Substitutions in a Nanobody Directed at EutQ

The target was the ethanolamine utilization protein EutQ.

Target sequence: METILTGTLTKAGSIHKVVGGYVGLPPMNEPGTVAAIGDSLHNPEGSVMSAGFFELKASEPLVYTYTYDEMKVVIKGEFILTDQATGEVTHAKERDVLFFPKGTTVKFETPEYGLGFFTGERSFAP

Starting nanobody, numbered sequentially rather than by an antibody scheme: QVQLQESGGGLVQPGGSLRLSCAASGFTLRFYVLSWVRQAPGEGREWVSDIDGGGGGTFYADSVKGRFTIARDNVKNTLYLLMDSLKSDDTAVYYCARRIFLFTNGPEAFDHWGQGTQVTVSS

Backbone model:
């Protein structure tokens, strides 16, 4: 299977490492939104698990619907997150950990910049 | 600039097959749930099928399950609906749409629509 990775993969025995997984993230191409996302690693065998980085700059909000469970940690900057079904707003800053359950529709915003690392129960998607 | 354009509709006999296509531009297909929704003459819209871009799979209305197959081609940025064993009840305008809410099929669930393609099942 052809695997496209953000960053540079190296392997030491069973451990896989990606250097620079947040560098040069491909744009999401949503009009008006300056967002980029790229998967770095996945479980190539067994349980469905993919991980990568999500980057957002001040722009029009990104509305995204999770069809899978995802955990995220804020690496740099901040996000303003609105649960679109309830209207509830969560502010997330550096080192905050987030859970996005399957079925959640979230509006992502940032006043300046946000970078998150995520892992989700979904297939690797370059 | 988000655009969705359906094609592949036409006249077909009962029991026949058609493949609908939906060309997407102005966004990356894999980040979004894409849907087929149909509207029969004089009726409201009826959700037909979803395909997610993340890993959750494919979903179908009971009226089409086992007969229709939704698929996507990320290289061509194109959504498909393969329709087999067509019945007169399947006569409708078929729309592709980009879904933003999972737990409703009302108009608020979708942020962009194609123009529709006519499917007519007639002997």
């Amino acid at each position: 299977m052809e695997t496209i990775l953000t960053g540079t993969l190296t392997k030491a025995g069973s451990i896989h490492k990606v250097v620079g997984g947040y560098v040069g993230l491909p744009p999401m191409n949503e009009p008006g939104t300056v967002a980029a996302i790229g998967d770095s690693l996945h479980n190539p065998e067994g349980s469905v698990m993919s991980a990568g980085f999500f980057e957002l700059k001040a722009s029009e909000p990104l509305v995204y619907t999770y069809t899978y469970d995802e955990m995220k940690v804020v690496i740099k900057g901040e996000f303003i997150l609105t649960d679109q079904a309830t209207g509830e707003v969560t502010h997330a800053k550096e080192r905050d950990v987030l859970f996005f359950p399957k079925g959640t529709t979230v509006k992502f915003e940032t006043p300046e910049y946000g970078l998150g690392f995520f892992t989700g129960e979904r297939s690797f998607a370059p | 600039q988000v655009q969705l354009q359906e094609s592949g509709g036409g006249l077909v006999q009962p029991g026949g097959s058609l493949r609908l296509s939906c060309a997407a531009s102005g966004f990356t297909l894999r980040f979004y749930v894409l849907s087929w929704v149909r509207q029969a003459p004089g009726e409201g819209r009826e959700w037909v099928s979803d395909i997610d871009g993340g890993g959750g799979g494919t979903f179908y209305a009971d009226s089409v399950k086992g007969r229709f197959t939704i698929a996507r081609d990320n290289v061509k940025n194109t959504l498909y609906l393969l329709m087999d064993s067509l019945k007169s009840d399947d006569t409708a305008v078929y729309y592709c749409a980009r879904r933003i809410f999972l737990f409703t099929n009302g108009p608020e669930a979708f942020d962009h629509w194609g123009q529709g393609t006519q499917v007519t099942v007639s002997s």

All structures were predicted by computer, and all outcomes were computed from their interfaces rather than measured.

(1) In the mutant carrying V33->I in CDR1 and F101->L in CDR3, the binder's predicted hold on the target was weaker. Binder F101 had packed against target Q84 and T105, whereas V33 had only grazed target T67. The mutant could not be placed reliably on the target, and either substitution may have been responsible. The starting design remained the parent sequence, the best design so far and the basis for the next mutant.

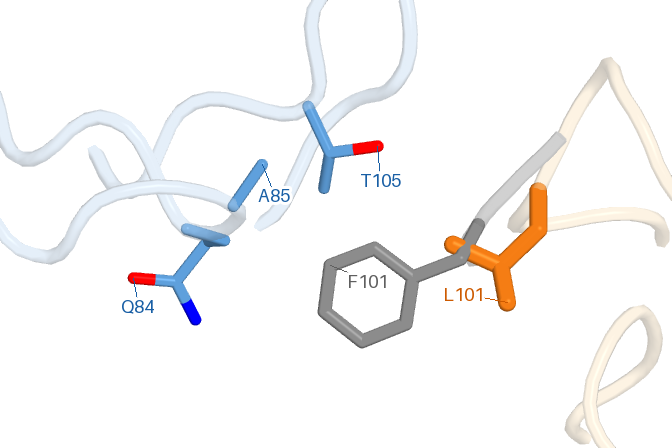
Binder F101->L is shown beside target Q84, A85 and T105, with the old side chain gray, the new one orange and target residues blue. Here and below, any dashes link polar atoms that lie close in one sampled model; the text counts only contacts that most of the models share.

(2) The mutant combining T28->Y, G56->Q and R98->N, one in each CDR, was predicted to bind less avidly than the parent sequence, which was kept. Binder T28 had hydrogen-bonded to target N29 and the M28 backbone, and binder R98 had formed a salt bridge with target E30; G56 had no consistent partner. No dependable complex emerged. Neutral asparagine cannot preserve a salt bridge, a plausible cost that was not tested separately.

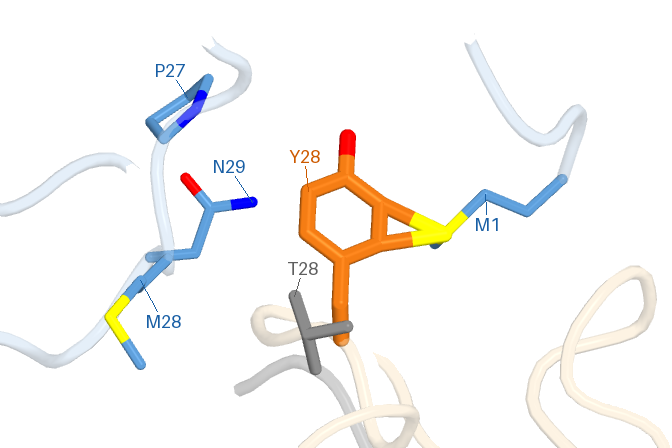
Binder T28->Y is shown with target M1, P27, M28 and N29.

(3) With T28->N and R30->W engineered into CDR1, the target was expected to find the binder a tighter partner. Binder N28 lost the threonine's hydrogen bonds and merely brushed target M28. Tryptophan exchanged the arginine's bonds to the target A125 and P126 backbone for packing along R122 to P126. Elsewhere, the backbones of binder F31 and G53 gained hydrogen bonds to target Y64 and T67, respectively, and F31 traded packing on target M28 for A125. The broader packing and new bonds may have outweighed the losses. Both substitutions were carried forward.

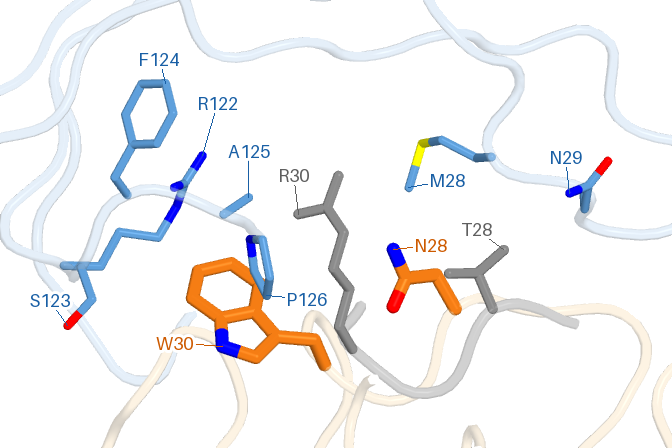
Binder R30->W and T28->N are shown with target M28, N29 and R122 to P126.

(4) Taken on its own, G54->L in CDR2 appeared to favor binding in the model. Glycine had made only glancing contact with target Y68, R122 and S123, whereas leucine packed against Y68 and R122, probably using the nonpolar surfaces of the ring and the arginine stem. Binder N28 gained a hydrogen bond to the target M28 backbone, and binder F31 returned to M28, giving up target Y64 and A125. Binder W30 lost its packing on target S123. L54 joined the parent sequence.

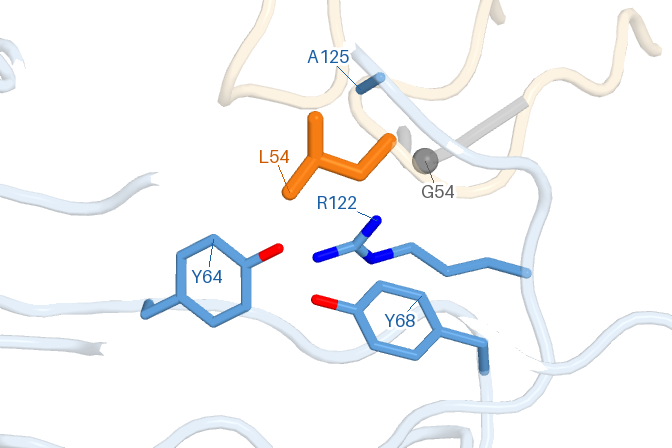
Binder G54->L is shown with target Y64, Y68, R122 and A125.

(5) For I100->V in CDR3, the conclusion was that predicted binding held about steady. Both residues hydrogen-bonded to the target strand residues T65 and T105 through their own backbone, which probably explained why shortening a β-branched side chain mattered little. The parent sequence kept I100.

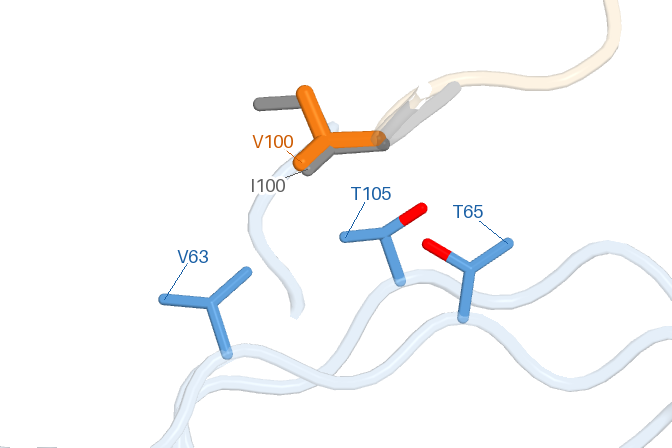
Binder I100->V is shown with target V63, T65 and T105.

(6) Once R99->T and L102->Y were introduced into CDR3, the modelled interaction weakened greatly. Binder L102 had rested against target T65, T67 and G103, while R99 had scarcely reached target T65. The mutant had no well-defined binding mode and was discarded. Tyrosine may have been too bulky for the leucine site, although removal of the arginine could also have contributed.

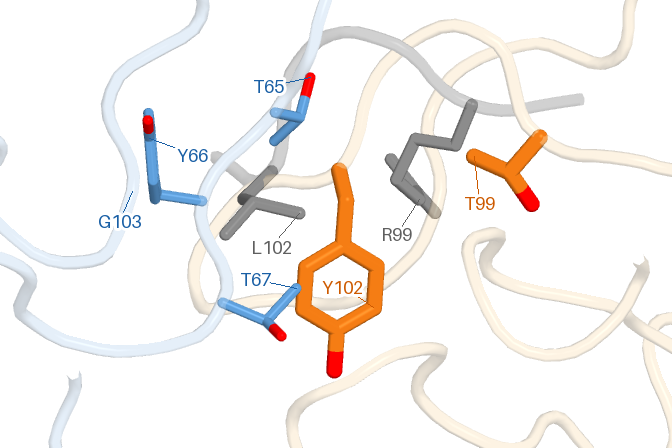
Binder L102->Y and R99->T are shown with target T65, Y66, T67 and G103.

(7) In the CDR1 mutant carrying F27->H and W30->Q, the binder's computed hold on the target was far weaker. In the parent sequence, W30 packed against target M1 and A125, and binder F27 lightly touched target N29 and E30. The mutant's placement was uncertain. Making both positions more polar may have removed useful packing or disturbed the loop's shape, and neither change was retained.

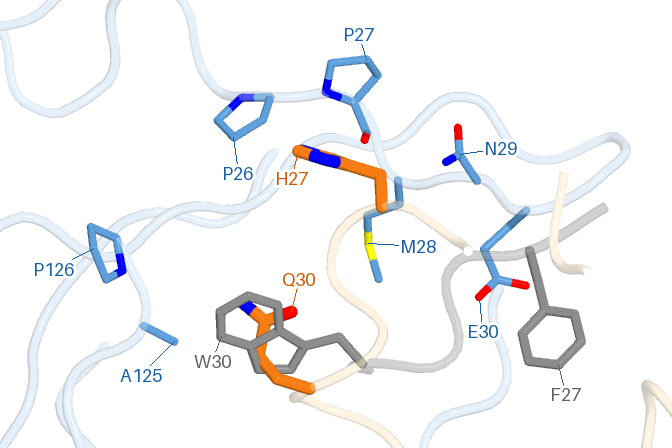
Binder W30->Q and F27->H are shown with target P26 to E30, A125 and P126.

(8) The L102->S mutant was predicted to bind much less avidly than the parent sequence and was set aside. No trustworthy arrangement replaced the one in which leucine packed against target T65, T67 and G103. Small, polar serine probably could not cover a patch offering threonine methyl groups and the exposed backbone of a glycine.

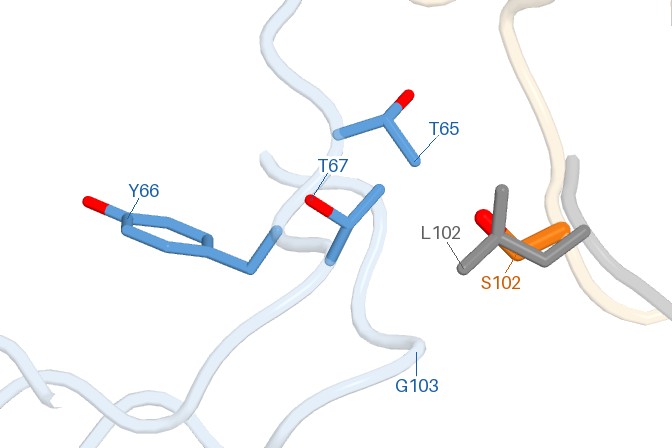
Binder L102->S is overlaid on the earlier design's pose, with target T65, Y66, T67 and G103.

(9) With Y32->H engineered into CDR1, the binder was expected to be a tighter partner for the target. Both tyrosine and histidine hydrogen-bonded to target E30, so the contacts did not explain the gain. The shorter histidine may have met the carboxylate with better geometry. H32 was carried forward.

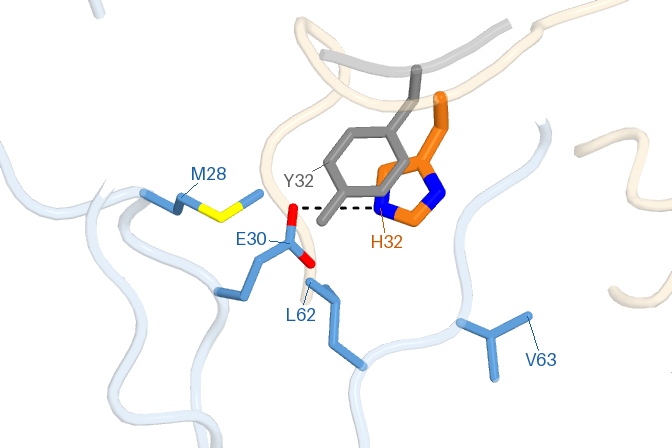
Binder Y32->H is shown with target M28, E30, L62 and V63.

(10) Taken together, N28->R, F31->V and H32->V in CDR1 appeared to disfavor predicted binding strongly. Binder N28 had hydrogen-bonded to the target M28 backbone and, through its own backbone, to target E30. Binder F31 had packed against target M28 and I37, and binder H32 had bonded to E30. The mutant yielded no reliable complex and was dropped. Valine offers neither a ring's reach nor a side-chain hydrogen bond, but the loss could not be assigned to one substitution.

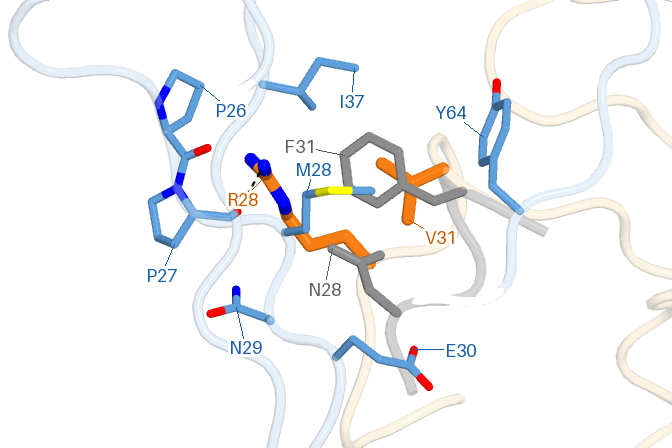
Binder F31->V and N28->R are shown with target P26 to E30, I37 and Y64.

(11) For F101->D in CDR3, the finding was that computed binding deteriorated sharply. The phenyl ring had lain against target Q84, A85 and T105, and without it the binder could not be positioned with confidence. Aspartate probably removed packing surface while bringing a charge to an uncharged patch. F101 was kept.

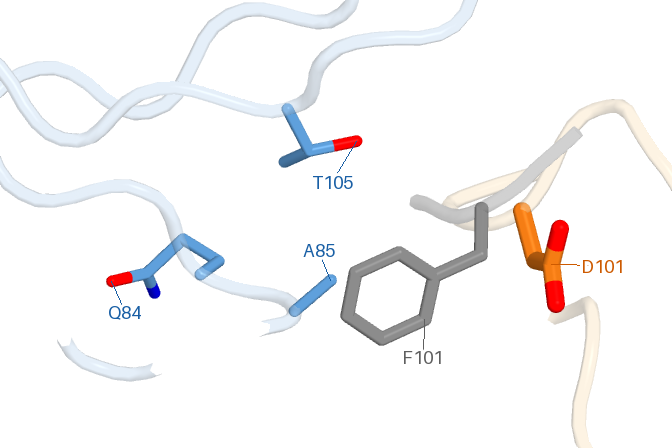
Binder F101->D is shown with target Q84, A85 and T105.

(12) Once F101->L was introduced alone, the predicted interaction weakened. Leucine did not maintain the ring's contacts with target Q84, A85 and T105, and the neighboring binder I100 lost its backbone hydrogen bond to target T65. Hydrophobicity alone therefore seemed insufficient: the larger, flat ring may both have reached the patch and steadied the adjacent backbone. The parent sequence was unchanged.

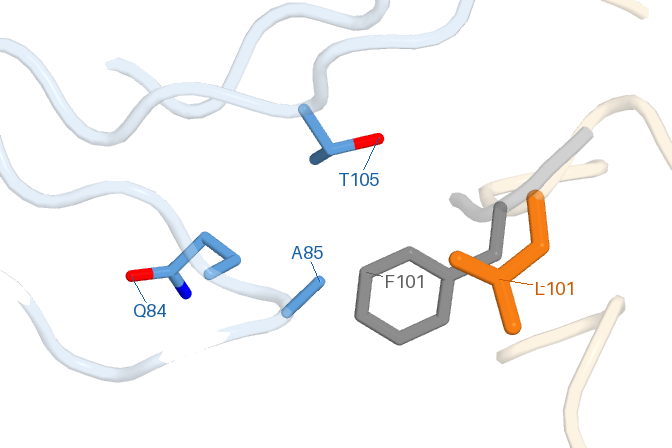
Binder F101->L is shown with target Q84, A85 and T105.

(13) In the L102->N mutant, the binder's modelled hold on the target was much weaker. The leucine's packing against target T65, T67 and G103 gave way to an ill-defined complex. Asparagine is close to leucine in shape but polar, so this result, alongside that for serine, suggested that the site needed nonpolar surface. L102 was kept.

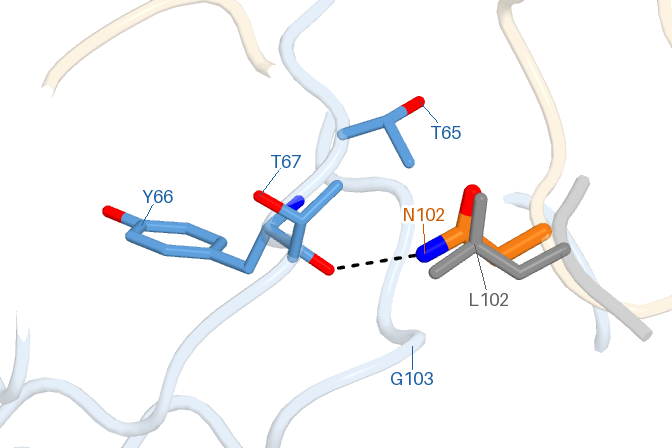
Binder L102->N is shown with target T65, Y66, T67 and G103.

(14) The mutant combining W30->R and F31->Y in CDR1 with I100->V in CDR3 was predicted to bind more avidly than the parent sequence. Binder W30 by then only skimmed target M1 and A125, and arginine restored hydrogen bonds to the backbone of target A125 and P126. Binder Y31 preserved the packing against target M28 and I37, and V100 kept its backbone bonds to target T65 and T105. The arginine was a plausible source of the gain, since its guanidinium group suits backbone oxygens, but its effect was not isolated. All three substitutions were carried forward.

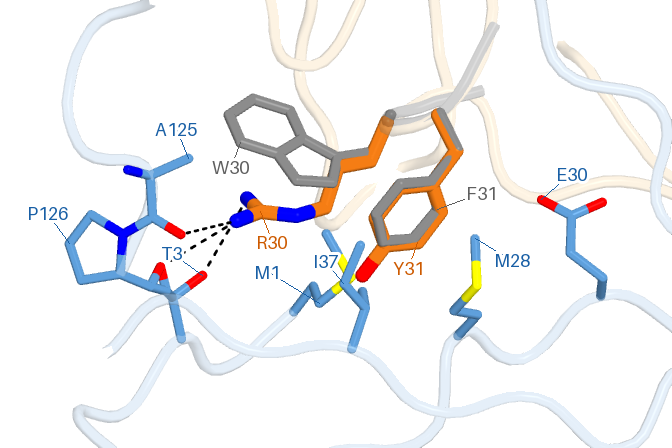
Binder F31->Y and W30->R are shown with target M1, M28, I37, A125 and P126.

(15) With R30->L in CDR1 and L102->S in CDR3, the target was expected to find the binder a far looser partner. Leucine could not supply the arginine's hydrogen bonds to target A125 and P126, and serine lacked the nonpolar bulk that had met target T65, T67 and G103. No credible placement resulted, and the pair was rejected. L102->S had already been very damaging alone, so the cost of R30->L remained unknown.

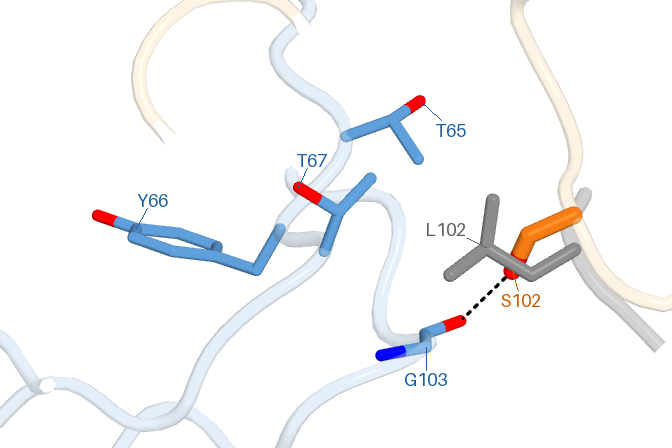
Binder L102->S is shown with target T65, Y66, T67 and G103.

(16) Taken as a pair, L54->W and G55->Q in CDR2 appeared to disfavor modelled binding strongly and were not adopted. Tryptophan packed against target R122 and A125, abandoning the leucine's contact with Y68. Glutamine packed against target R122 and S123 and hydrogen-bonded to the S123 backbone, whereas glycine had only brushed target T67, Y68 and R122. Binder V33 also lost its packing on target T65. Despite the new contacts, the added bulk may have displaced the binder from the target surface around T65 and Y68.

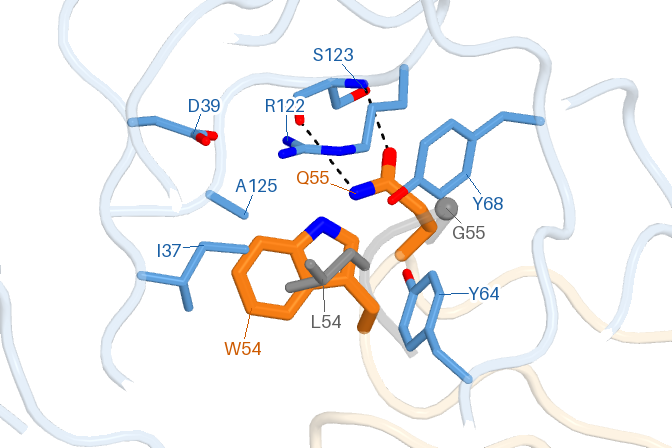
Binder L54->W and G55->Q are shown with target residues including Y68, R122, S123 and A125.

(17) For Y31->R in CDR1, the result was that predicted binding deteriorated severely. Tyrosine had packed against the hydrophobic target residues M28 and I37, and the mutant showed no convincing binding mode. A flexible, charged side chain was probably a poor match for a patch that had accepted both phenylalanine and tyrosine. Y31 was kept.

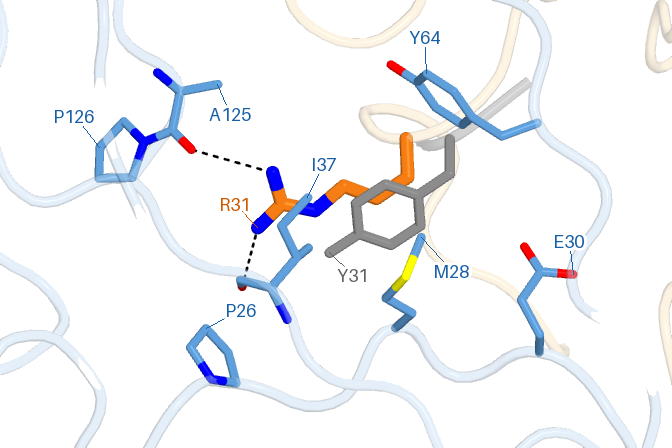
Binder Y31->R is shown with target residues including M28, E30, I37 and Y64.

(18) Once V100->H was introduced into CDR3, the computed interaction weakened greatly. The valine backbone had hydrogen-bonded to target T65 and T105, but the mutant's contacts could not be established. Since isoleucine and valine had performed alike, a nonpolar, β-branched side chain may have held this backbone in a shape that histidine did not support. V100 was kept.

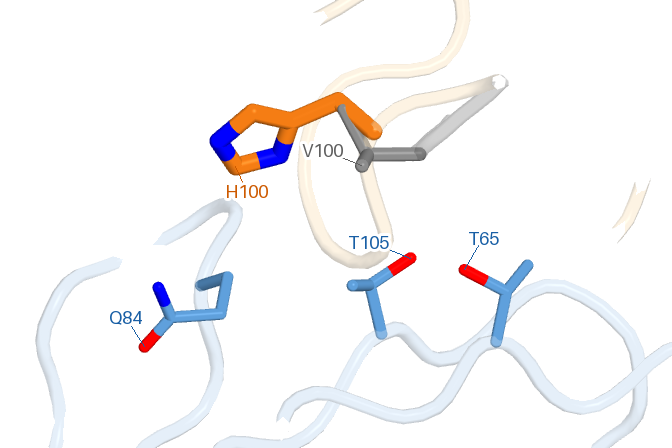
Binder V100->H is overlaid on the earlier design's pose, with target T65, Q84 and T105.

The best design overall was mutant 14, which had a confidently modelled interface and was predicted to bind far better than the starting nanobody. It carried T28->N, F31->Y, Y32->H, G54->L and I100->V, with position 30 restored to arginine.

Final sequence: QVQLQESGGGLVQPGGSLRLSCAASGFNLRYHVLSWVRQAPGEGREWVSDIDGLGGGTFYADSVKGRFTIARDNVKNTLYLLMDSLKSDDTAVYYCARRVFLFTNGPEAFDHWGQGTQVTVSS

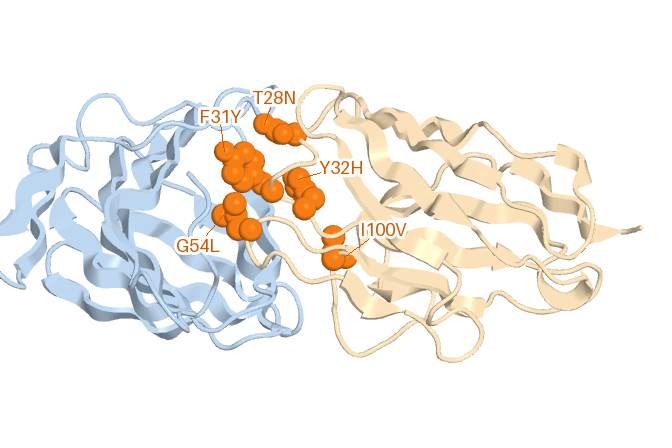
The whole final complex is shown with the target pale blue, the binder pale orange and the side chains that differ from the start as orange spheres.

In CDR3, the predictions favored valine or isoleucine at position 100, with its backbone bonded to target T65 and T105. They also favored phenylalanine at 101 against target Q84, A85 and T105, and leucine at 102 against target T65, T67 and G103. In CDR2, leucine at 54 was preferred to glycine and added packing on target Y68 and R122. Binder D52 and F103 contacted target T67 and G103, respectively, but were never varied.

In CDR1, the predictions favored an aromatic ring at 31 against target M28 and I37, and histidine at 32 as a partner for target E30. Binder N28 and R30 supplied hydrogen bonds to target loops, and binder V33 packed against target T65, although these three positions were changed only in combination with others.

The clearest changes to avoid, by prediction, were small polar residues at binder position 102, leucine or aspartate at 101, histidine at 100, arginine at 31, and added bulk at 54 and 55 together. Overall, the models favored nonpolar and aromatic side chains sized to their patches, supported by hydrogen bonds that often involved the backbone.